Mutating an antibody Fv against a DUF2188 domain-containing protein

The target was a DUF2188 domain-containing protein from unclassified Bacteroidota, possibly a single domain of it: MSMRKFYTKKRGKSLASLAQQVEVAKFHVISGDSNWRVVSEGNVKAIKAFSTMEQAVTFAKVIAEKRTGEVVVHEDSGQIKDRITFTVAH

The starting Fv, numbered sequentially along each chain, was: VH: EVQLVESGGGLVQPGGSLRLSCAASGFTIRDTYIHWVRQAPGKGLEWVASILPHISLTYYADSVKGRFTISADTSKNTAYLQMNSLRAEDTAVYYCARDGFDEDESNGGMAYWGQGTLVTVSS VL: DIQMTQSPSSLSASVGDRVTITCRASQSNIDAVAWYQQKPGKAPKLLIYSATSLQSGVPSRFSGSRSGTDFTLTISSLQPEDFATYYCQQGQKAPLTFGQGTKVEIK

Predicted structure:
Amino acid sequence: MSMRKFYTKKRGKSLASLAQQVEVAKFHVISGDSNWRVVSEGNVKAIKAFSTMEQAVTFAKVIAEKRTGEVVVHEDSGQIKDRITFTVAH
Amino acid sequence: EVQLVESGGGLVQPGGSLRLSCAASGFTIRDTYIHWVRQAPGKGLEWVASILPHISLTYYADSVKGRFTISADTSKNTAYLQMNSLRAEDTAVYYCARDGFDEDESNGGMAYWGQGTLVTVSS
Amino acid sequence: DIQMTQSPSSLSASVGDRVTITCRASQSNIDAVAWYQQKPGKAPKLLIYSATSLQSGVPSRFSGSRSGTDFTLTISSLQPEDFATYYCQQGQKAPLTFGQGTKVEIK
């Protein structure tokens, strides 16, 4: 029995399985009472709070870029205002 | 005074549906995580679902994905748990809970709990 | 997923005893660990959050500590009202997970 034959079929499934396990990191920028928060998907706890939206977006971009992720900026209503995706770290 | 009051529990047959409500007062649910946690008779605590209503960000336990839906109506300051395709193992007291906060950040501890509502799934 | 392995499952102790309950996280860098007390027929009550912070209104005989992935709840001098079941919980990453619980019985 060749490991190559089973590996090829298993490799195809393993690659699809591995791709499903590697999720794009998403960071949400949302307003609070008197601040702006960065919330990472998968973490219930807020990452950090900032006094302005600009500060929060700048912070979120730094961590999303490092993780090849995405920043989703929300209006006060909760609707998406902007979406910034990082595909390759430079 | 922060309060959470669950309602909507009852007896239902397997395959049936129920909608639980978590009415909040003393705070607005928009900017907080609201959790559903259940406890089967004589058993431990099991997290079921969470929502951050402001952006409708939701999380589910694997045991309930595809069957339960957490939602919120901020105008009524109320969270909901729609439970479909109920099974005997879903029999439990269902609590809603809210996080405690440090400097406008969730500290990951559920500081406020309702009294619970009993859901019994039985033939 | 992060498992929280709690021990012991039960214990018996006398009033005045020092009681220690341990919870081990299956992953490192988990900071949002909470401890709850639950009495029969009641909702859980938060005792400790963020591993070591005492919740407002909780007696100072309760304390939390951590060493790496090991988290500990200590009751420095057990009182009759401390007869209850205790749970640890990580509240940082979904799925949120509880320990199996520790039933504390007073002799």
């Amino acid at each position: 029995m060749s490991m190559r034959k089973f590996y090829t079929k298993k490799r195809g499934k393993s690659l699809a399985s591995l791709a499903q396990q590697v999720e794009v990191a998403k960071f949400h920028v949302i307003s609070g009472d008197s601040n702006w928060r960065v919330v990472s998907e998968g973490n219930v706890k807020a990452i950090k709070a900032f006094s302005t939206m600009e500060q929060a977006v700048t912070f979120a971009k730094v961590i999303a870029e490092k993780r090849t992720g995405e920043v989703v900026v929300h209006e006060d209503s909760g609707q998406i205002k902007d979406r910034i995706t990082f595909t390759v770290a430079h | 005074e922060v309060q959470l009051v669950e309602s909507g529990g009852g007896l239902v047959q397997p395959g049936g549906s129920l909608r639980l409500s978590c009415a909040a007062s003393g705070f607005t649910i928009r900017d907080t995580y609201i959790h559903w946690v259940r406890q089967a008779p004589g058993k431990g605590l099991e997290w079921v679902a969470s929502i951050l209503p402001h952006i409708s960000l939701t999380y589910y336990a694997d045991s309930v994905k595809g069957r339960f839906t957490i939602s919120a109506d901020t105008s009524k300051n109320t969270a909901y748990l729609q439970m479909n395709s109920l099974r005997a193992e879903d029999t439990a007291v269902y609590y809603c809970a809210r996080d405690g906060f440090d400097e406008d950040e969730s500290n990951g501890g559920m500081a406020y709990w309702g009294q619970g509502t009993l859901v019994t799934v039985s033939s | 997923d992060i498992q929280m392995t709690q021990s012991p499952s039960s214990l018996s102790a006398s009033v005045g005893d020092r009681v220690t309950i341990t919870c081990r996280a299956s992953q490192s860098n988990i900071d949002a660990v909470a401890w709850y007390q639950q009495k029969p027929g009641k909702a859980p009550k938060l005792l400790i959050y963020s591993a070591t912070s005492l919740q407002s209104g909780v007696p100072s005989r309760f304390s939390g500590s951590r060493s790496g992935t090991d988290f500990t709840l200590t009751i420095s001098s057990l009182q009759p009202e401390d007869f209850a079941t205790y749970y640890c919980q990580q509240g940082q990453k979904a799925p949120l997970t509880f320990g199996q619980g520790t039933k504390v019985e007073i002799k």

All structures and outcomes here came from computational prediction, not measurement, and real binding may differ.

The starting design served as the first reference. Mutating heavy-chain R to I at position 30 and Y to L at position 33 brought a steep decline in predicted affinity. In CDR-H1, R30 had formed a salt bridge with target D76, while Y33 had packed on target V44 and hydrogen-bonded to its backbone. The variant could not be placed reliably, so its contacts were unknown, and it was dropped.

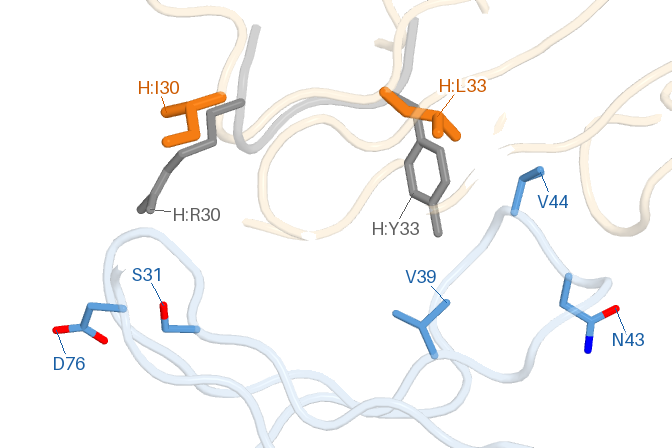
Heavy-chain R30I and Y33L with target V44 and D76, showing old side chains in gray, new ones in orange and target residues in blue. Dashes in these pictures mark polar contacts in a single prediction; the text goes by what most predictions agree on, which may be fewer bonds.

With heavy-chain Y to P at position 59 and D to E at position 99, predicted binding went sharply downward. Y59, in CDR-H2, had rested on target G42 and hydrogen-bonded to its backbone, whereas D99 only grazed target V44. No trustworthy pose emerged. Proline lacks both the aromatic ring and the hydroxyl, making it the likelier culprit, though the mutations were not separated.

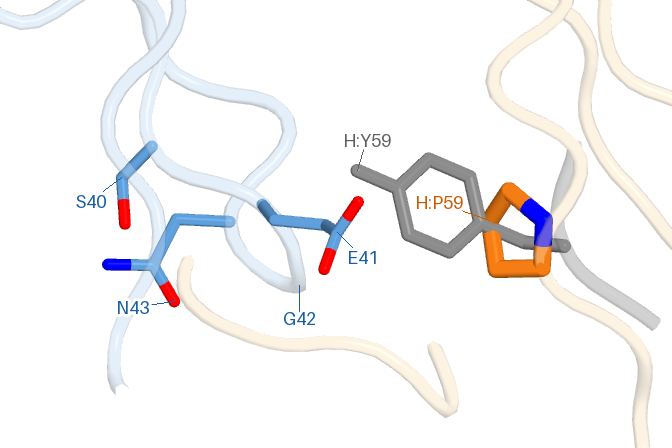
Heavy-chain Y59P with target residues S40 to N43.

The variant with heavy-chain H to I at position 54, F to Y at position 101 and N to D at position 107 was predicted to bind more tightly. Position 54 exchanged its contacts with target D76 for hydrophobic packing on target I30. Heavy-chain R30 lost its salt bridge but hydrogen-bonded to target S31. The two CDR-H3 positions had little or no contact before or after. No single mutation could be credited, and all three entered the new reference.

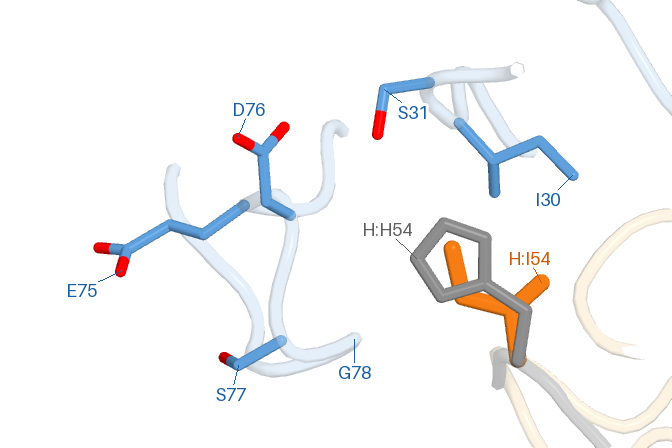
Heavy-chain H54I with target I30, S31 and D76.

The predicted affinity conferred by heavy-chain L to Y at positions 52 and 57, with Y to F at position 101, trailed far behind the reference. L52 had packed on target I30 and V39, L57 on target E41, and Y101 had only brushed target R37. Two larger rings may have crowded CDR-H2, but without a dependable pose this remained a guess.

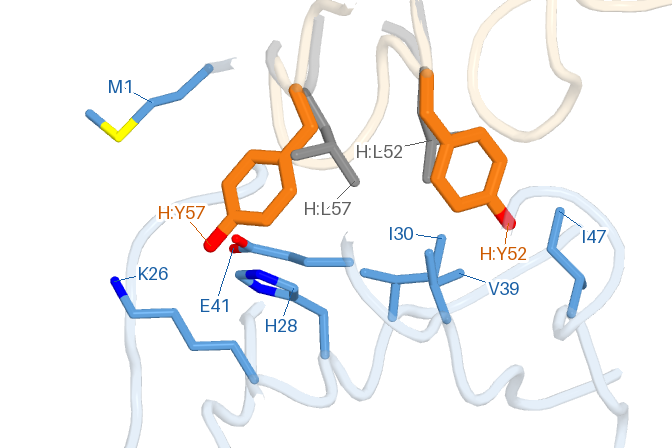
Heavy-chain L52Y and L57Y, laid onto the earlier pose, with target I30, V39 and E41.

Heavy-chain D to K at position 31 and D to Y at position 104, when placed in the reference, left predicted binding about where it was. Position 31 swapped a salt bridge with target R37 for one with target D76 and added hydrogen bonds to target S31 and G32. However, heavy-chain R30 let go of target S31, and position 104 lost a backbone hydrogen bond to target A49. Gains and losses may have cancelled, and neither mutation was kept.

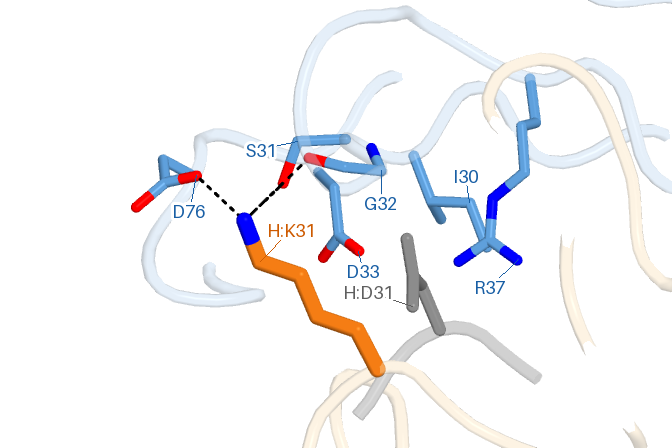
Heavy-chain D31K with target S31, G32, R37 and D76.

Heavy-chain D to W at position 31 with Y to E at position 101 amounted to a loss for predicted binding. The tryptophan lay across target S31, G32 and D33 but could not replace the salt bridge to target R37. The pose shifted, and position 101 drifted from target R37 toward the target's N-terminus. Packing may have been a poor substitute for charge on this polar surface.

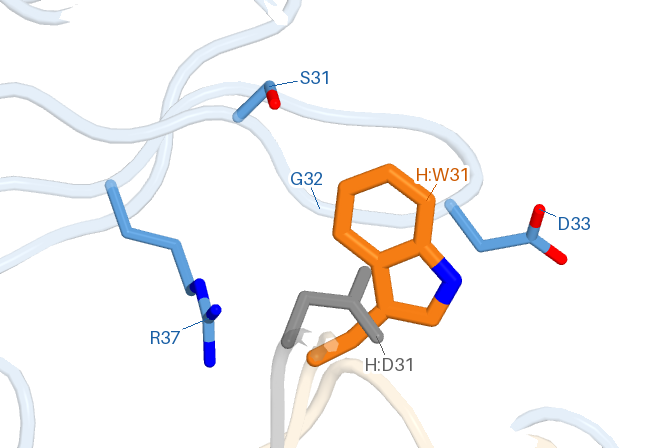
Heavy-chain D31W, with the old binder laid onto the new pose, beside target S31, G32, D33 and R37.

Mutating heavy-chain D to K at position 31 and Y to F at position 33 improved predicted affinity over the reference. K31 again traded the salt bridge with target R37 for one with target D76 and hydrogen-bonded to target S31 and G32. F33 still packed on target V44, now joined by heavy-chain H35, while heavy-chain Y59 gained contacts with target N43. Shedding the hydroxyl may have suited the nonpolar valine, though that mutation was not isolated. This variant became the reference.

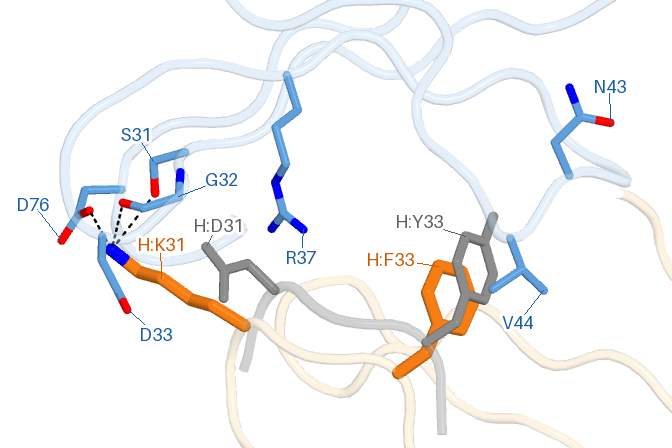
Heavy-chain D31K and Y33F with target S31, G32, V44 and D76.

For heavy-chain I to T at position 55 and S to A at position 106, the predicted direction of binding was downward. I55 had packed against H28, I30 and H74 on the target's strands, and the smaller, more polar threonine lost the I30 contact. Position 106 skimmed target K45 and A46 either way, so reduced hydrophobic packing at position 55 seemed the likelier cause.

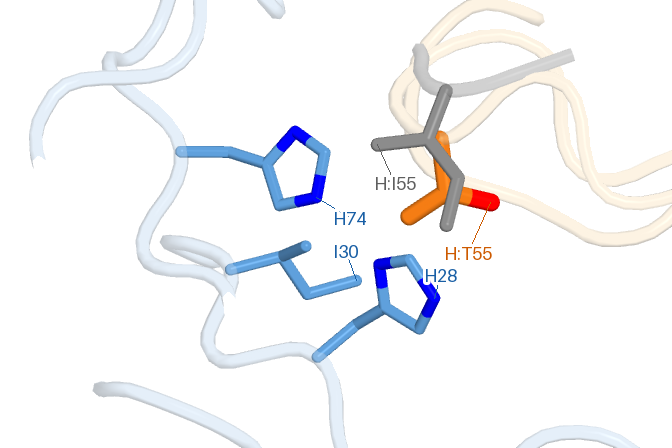
Heavy-chain I55T, with the old binder laid onto the new pose, beside target H28, I30 and H74.

With heavy-chain K to F at position 31 alone, the Fv was expected to bind more loosely. The ring covered target S31, G32 and D33 but gave up the hydrogen bonds to the first two and the salt bridge to target D76. As with tryptophan, aromatic bulk apparently could not stand in for polar contacts.

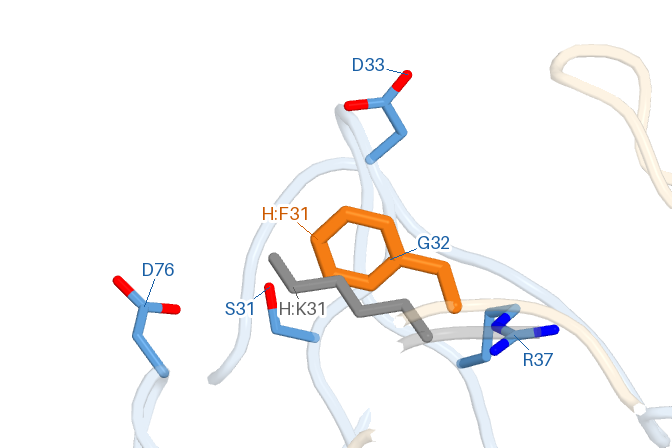
Heavy-chain K31F with target S31, G32, D33 and D76.

The modelled affinity conferred by heavy-chain Y to T at position 59 fell short of the reference. Tyrosine had lain along target G42, N43 and V44, hydrogen-bonding to the backbone of the first two. Threonine hardly reached target V44, the pose moved, and light-chain Q92 lost its backbone hydrogen bond to that valine. A hydroxyl seemed insufficient without the long aromatic side chain to carry it.

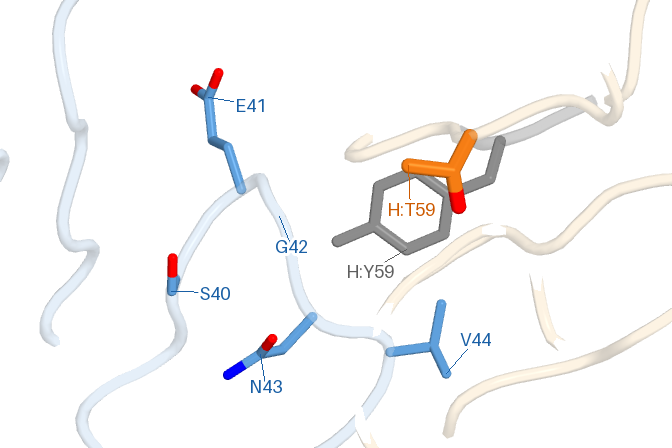
Heavy-chain Y59T with target G42, N43 and V44.

Light-chain G to F at position 91, when placed in the reference, shifted predicted binding favorably. This CDR-L3 glycine had made only glancing contact with target V44 and K45, whereas phenylalanine packed on the valine. Light-chain K93 gained packing on target N43, although light-chain Q92 lost its contacts with target K45. The ring plausibly enclosed more of the valine's hydrophobic surface, and the variant became the reference.

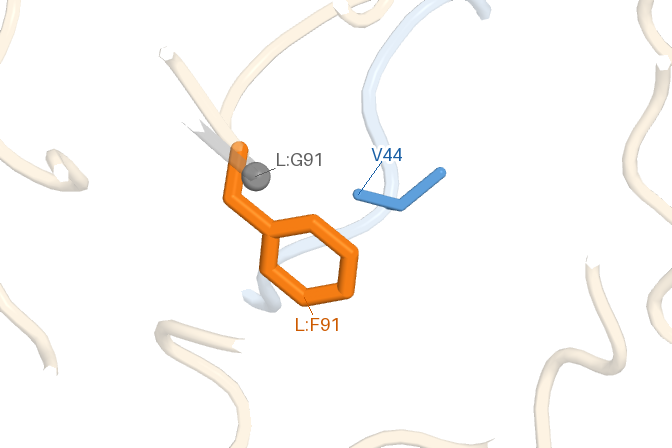
Light-chain G91F with target V44.

Heavy-chain T to I at position 32, G to R at position 100 and D to Y at position 104 together counted as a predicted loss for binding. None of these positions had held a steady contact, and afterward Y104 merely grazed target N35. Heavy-chain Y101 stopped packing on target R37. Replacing a flexible glycine might have altered CDR-H3, but the contacts did not identify the cause.

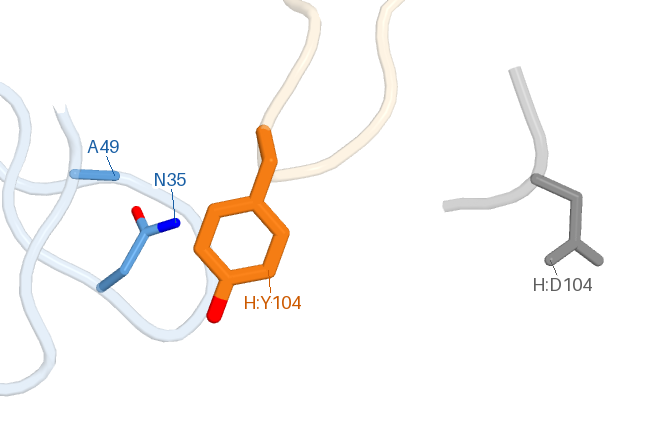
Heavy-chain D104Y, with the old binder laid onto the new pose, beside target N35 and A49.

Combining heavy-chain G to R at position 100 and D to Y at position 104 with light-chain F to G at position 91 produced a large decline in predicted affinity. R100 again found no steady partner, and Y104 only brushed target R37. Light-chain position 91 lost its packing on target V44, as did light-chain K93 on target N43. Removing the ring may have compounded a cost from the CDR-H3 mutations.

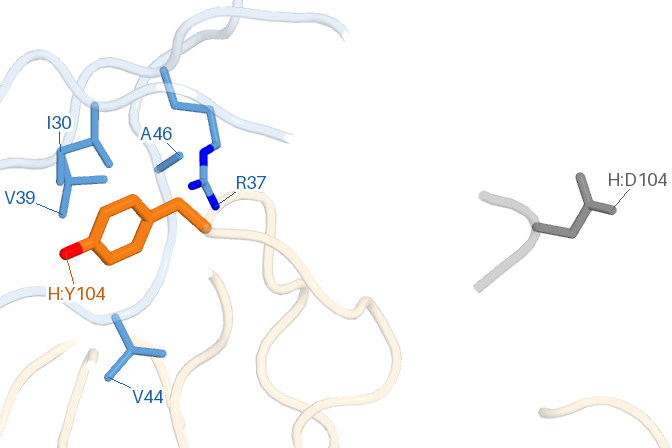
Heavy-chain D104Y, with the old binder laid onto the new pose, beside target R37, V39 and V44.

For heavy-chain D to S at position 99, with light-chain N to D at position 29 and F to G at position 91, predicted binding moved in neither direction appreciably. The first two positions had no steady contact before or after. The same light-chain packing on target V44 and N43 disappeared, but heavy-chain Y101 gained a hydrogen bond to target D33 and heavy-chain K31 packed on target S31. These may have compensated, suggesting that the ring's value depended on context. The reference stayed.

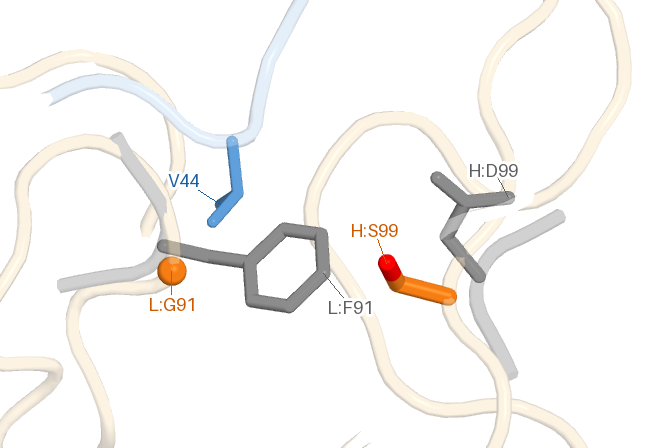
Light-chain F91G and heavy-chain D99S with target V44.

With only heavy-chain D to Y at position 104, the Fv was predicted to bind much like the reference and was not carried forward. Neither side chain engaged the target steadily. This suggested that the earlier declines involving Y104 owed more to its companion mutations.

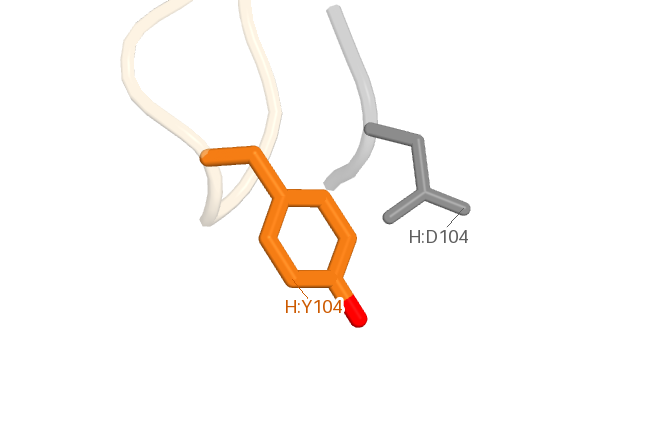
Heavy-chain D104Y, with the old binder laid onto the new pose and no target residue close enough to draw.

The computed affinity conferred by heavy-chain K to D at position 31 trailed that of the reference. The pose shifted as aspartate paired with target R37 instead of target D76, and its negative charge sat close to target D33. Lysine probably suited these acidic neighbors better, although it had brought no net gain when first paired with Y104 in an earlier reference.

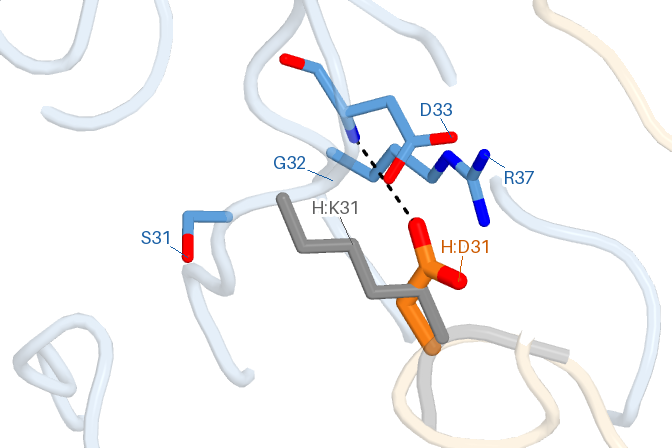
Heavy-chain K31D, with the old binder laid onto the new pose, beside target G32, D33 and R37.

Heavy-chain F to L at position 33, when placed in the reference, shifted predicted binding very unfavorably. Leucine still packed on target V44, but light-chain F91 lost that contact and heavy-chain Y59 stopped packing on target N43. An aromatic ring here may have organized the neighboring side chains, which would also fit the poor result of the first variant containing L33.

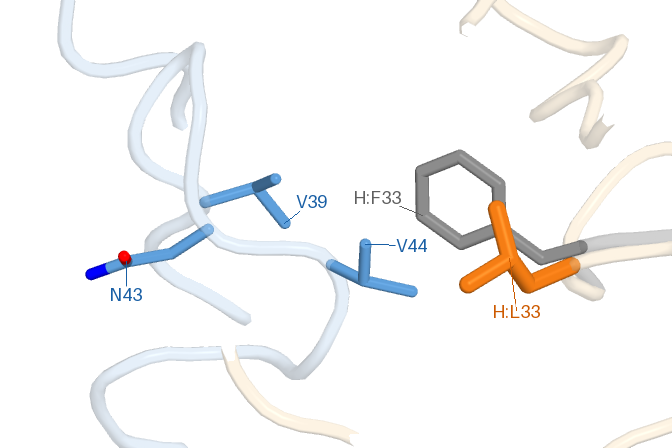
Heavy-chain F33L with target V39, N43 and V44.

Light-chain A to V at position 94 was essentially a non-event for predicted binding. The backbone hydrogen bond to target G42 survived, as a main-chain contact can when the side chain changes. Valine added packing on that glycine, but the pose shifted and light-chain K93 left target N43, perhaps evening things out. The mutation was not kept.

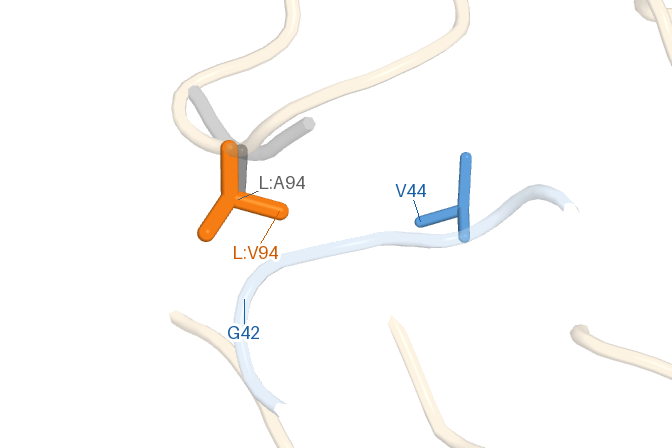
Light-chain A94V, with the old binder laid onto the new pose, beside target G42 and V44.

The best design was the reference established by light-chain G to F at position 91, which also carried heavy-chain K31, F33, I54, Y101 and D107. It had a confidently modelled interface and was predicted to bind far better than the start: VH: EVQLVESGGGLVQPGGSLRLSCAASGFTIRKTFIHWVRQAPGKGLEWVASILPIISLTYYADSVKGRFTISADTSKNTAYLQMNSLRAEDTAVYYCARDGYDEDESDGGMAYWGQGTLVTVSS VL: DIQMTQSPSSLSASVGDRVTITCRASQSNIDAVAWYQQKPGKAPKLLIYSATSLQSGVPSRFSGSRSGTDFTLTISSLQPEDFATYYCQQFQKAPLTFGQGTKVEIK

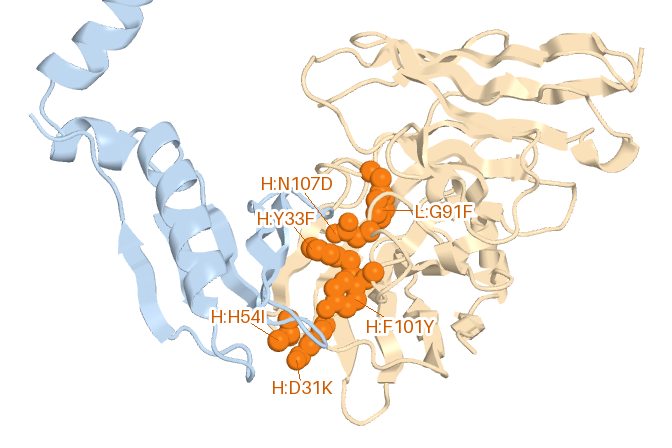
The final complex, with the target in pale blue, the binder in pale orange and side chains that differ from the start as orange spheres.

Above all, the predictions favored a close fit around the target loop from G42 to V44. Heavy-chain F33 and H35 and light-chain F91 and L96 surrounded the valine, with an aromatic ring especially important at heavy-chain position 33 and helpful at light-chain position 91. Heavy-chain Y59 and the main chain of light-chain Q92 and A94 hydrogen-bonded to the loop's backbone.

Near target D76, the predictions favored positive charge, supplied by heavy-chain R30 and K31, with the lysine also bonding to target S31 and G32. The strand surface at target H28, I30 and H74 appeared to suit a hydrophobic side chain such as heavy-chain I55. Heavy-chain Y101 and D107 added contacts with target D33, R37, K45 and A46, though neither was tested alone.

On the heavy chain, the predictions argued against aromatic or acidic residues at position 31, leucine at 33 and short side chains at 59. Less certainly, because they came with other mutations, threonine at 55, tyrosines at 52 and 57, and arginine at 100 were also disfavored. Extra bulk at heavy-chain position 104 or light-chain position 94 offered no predicted gain.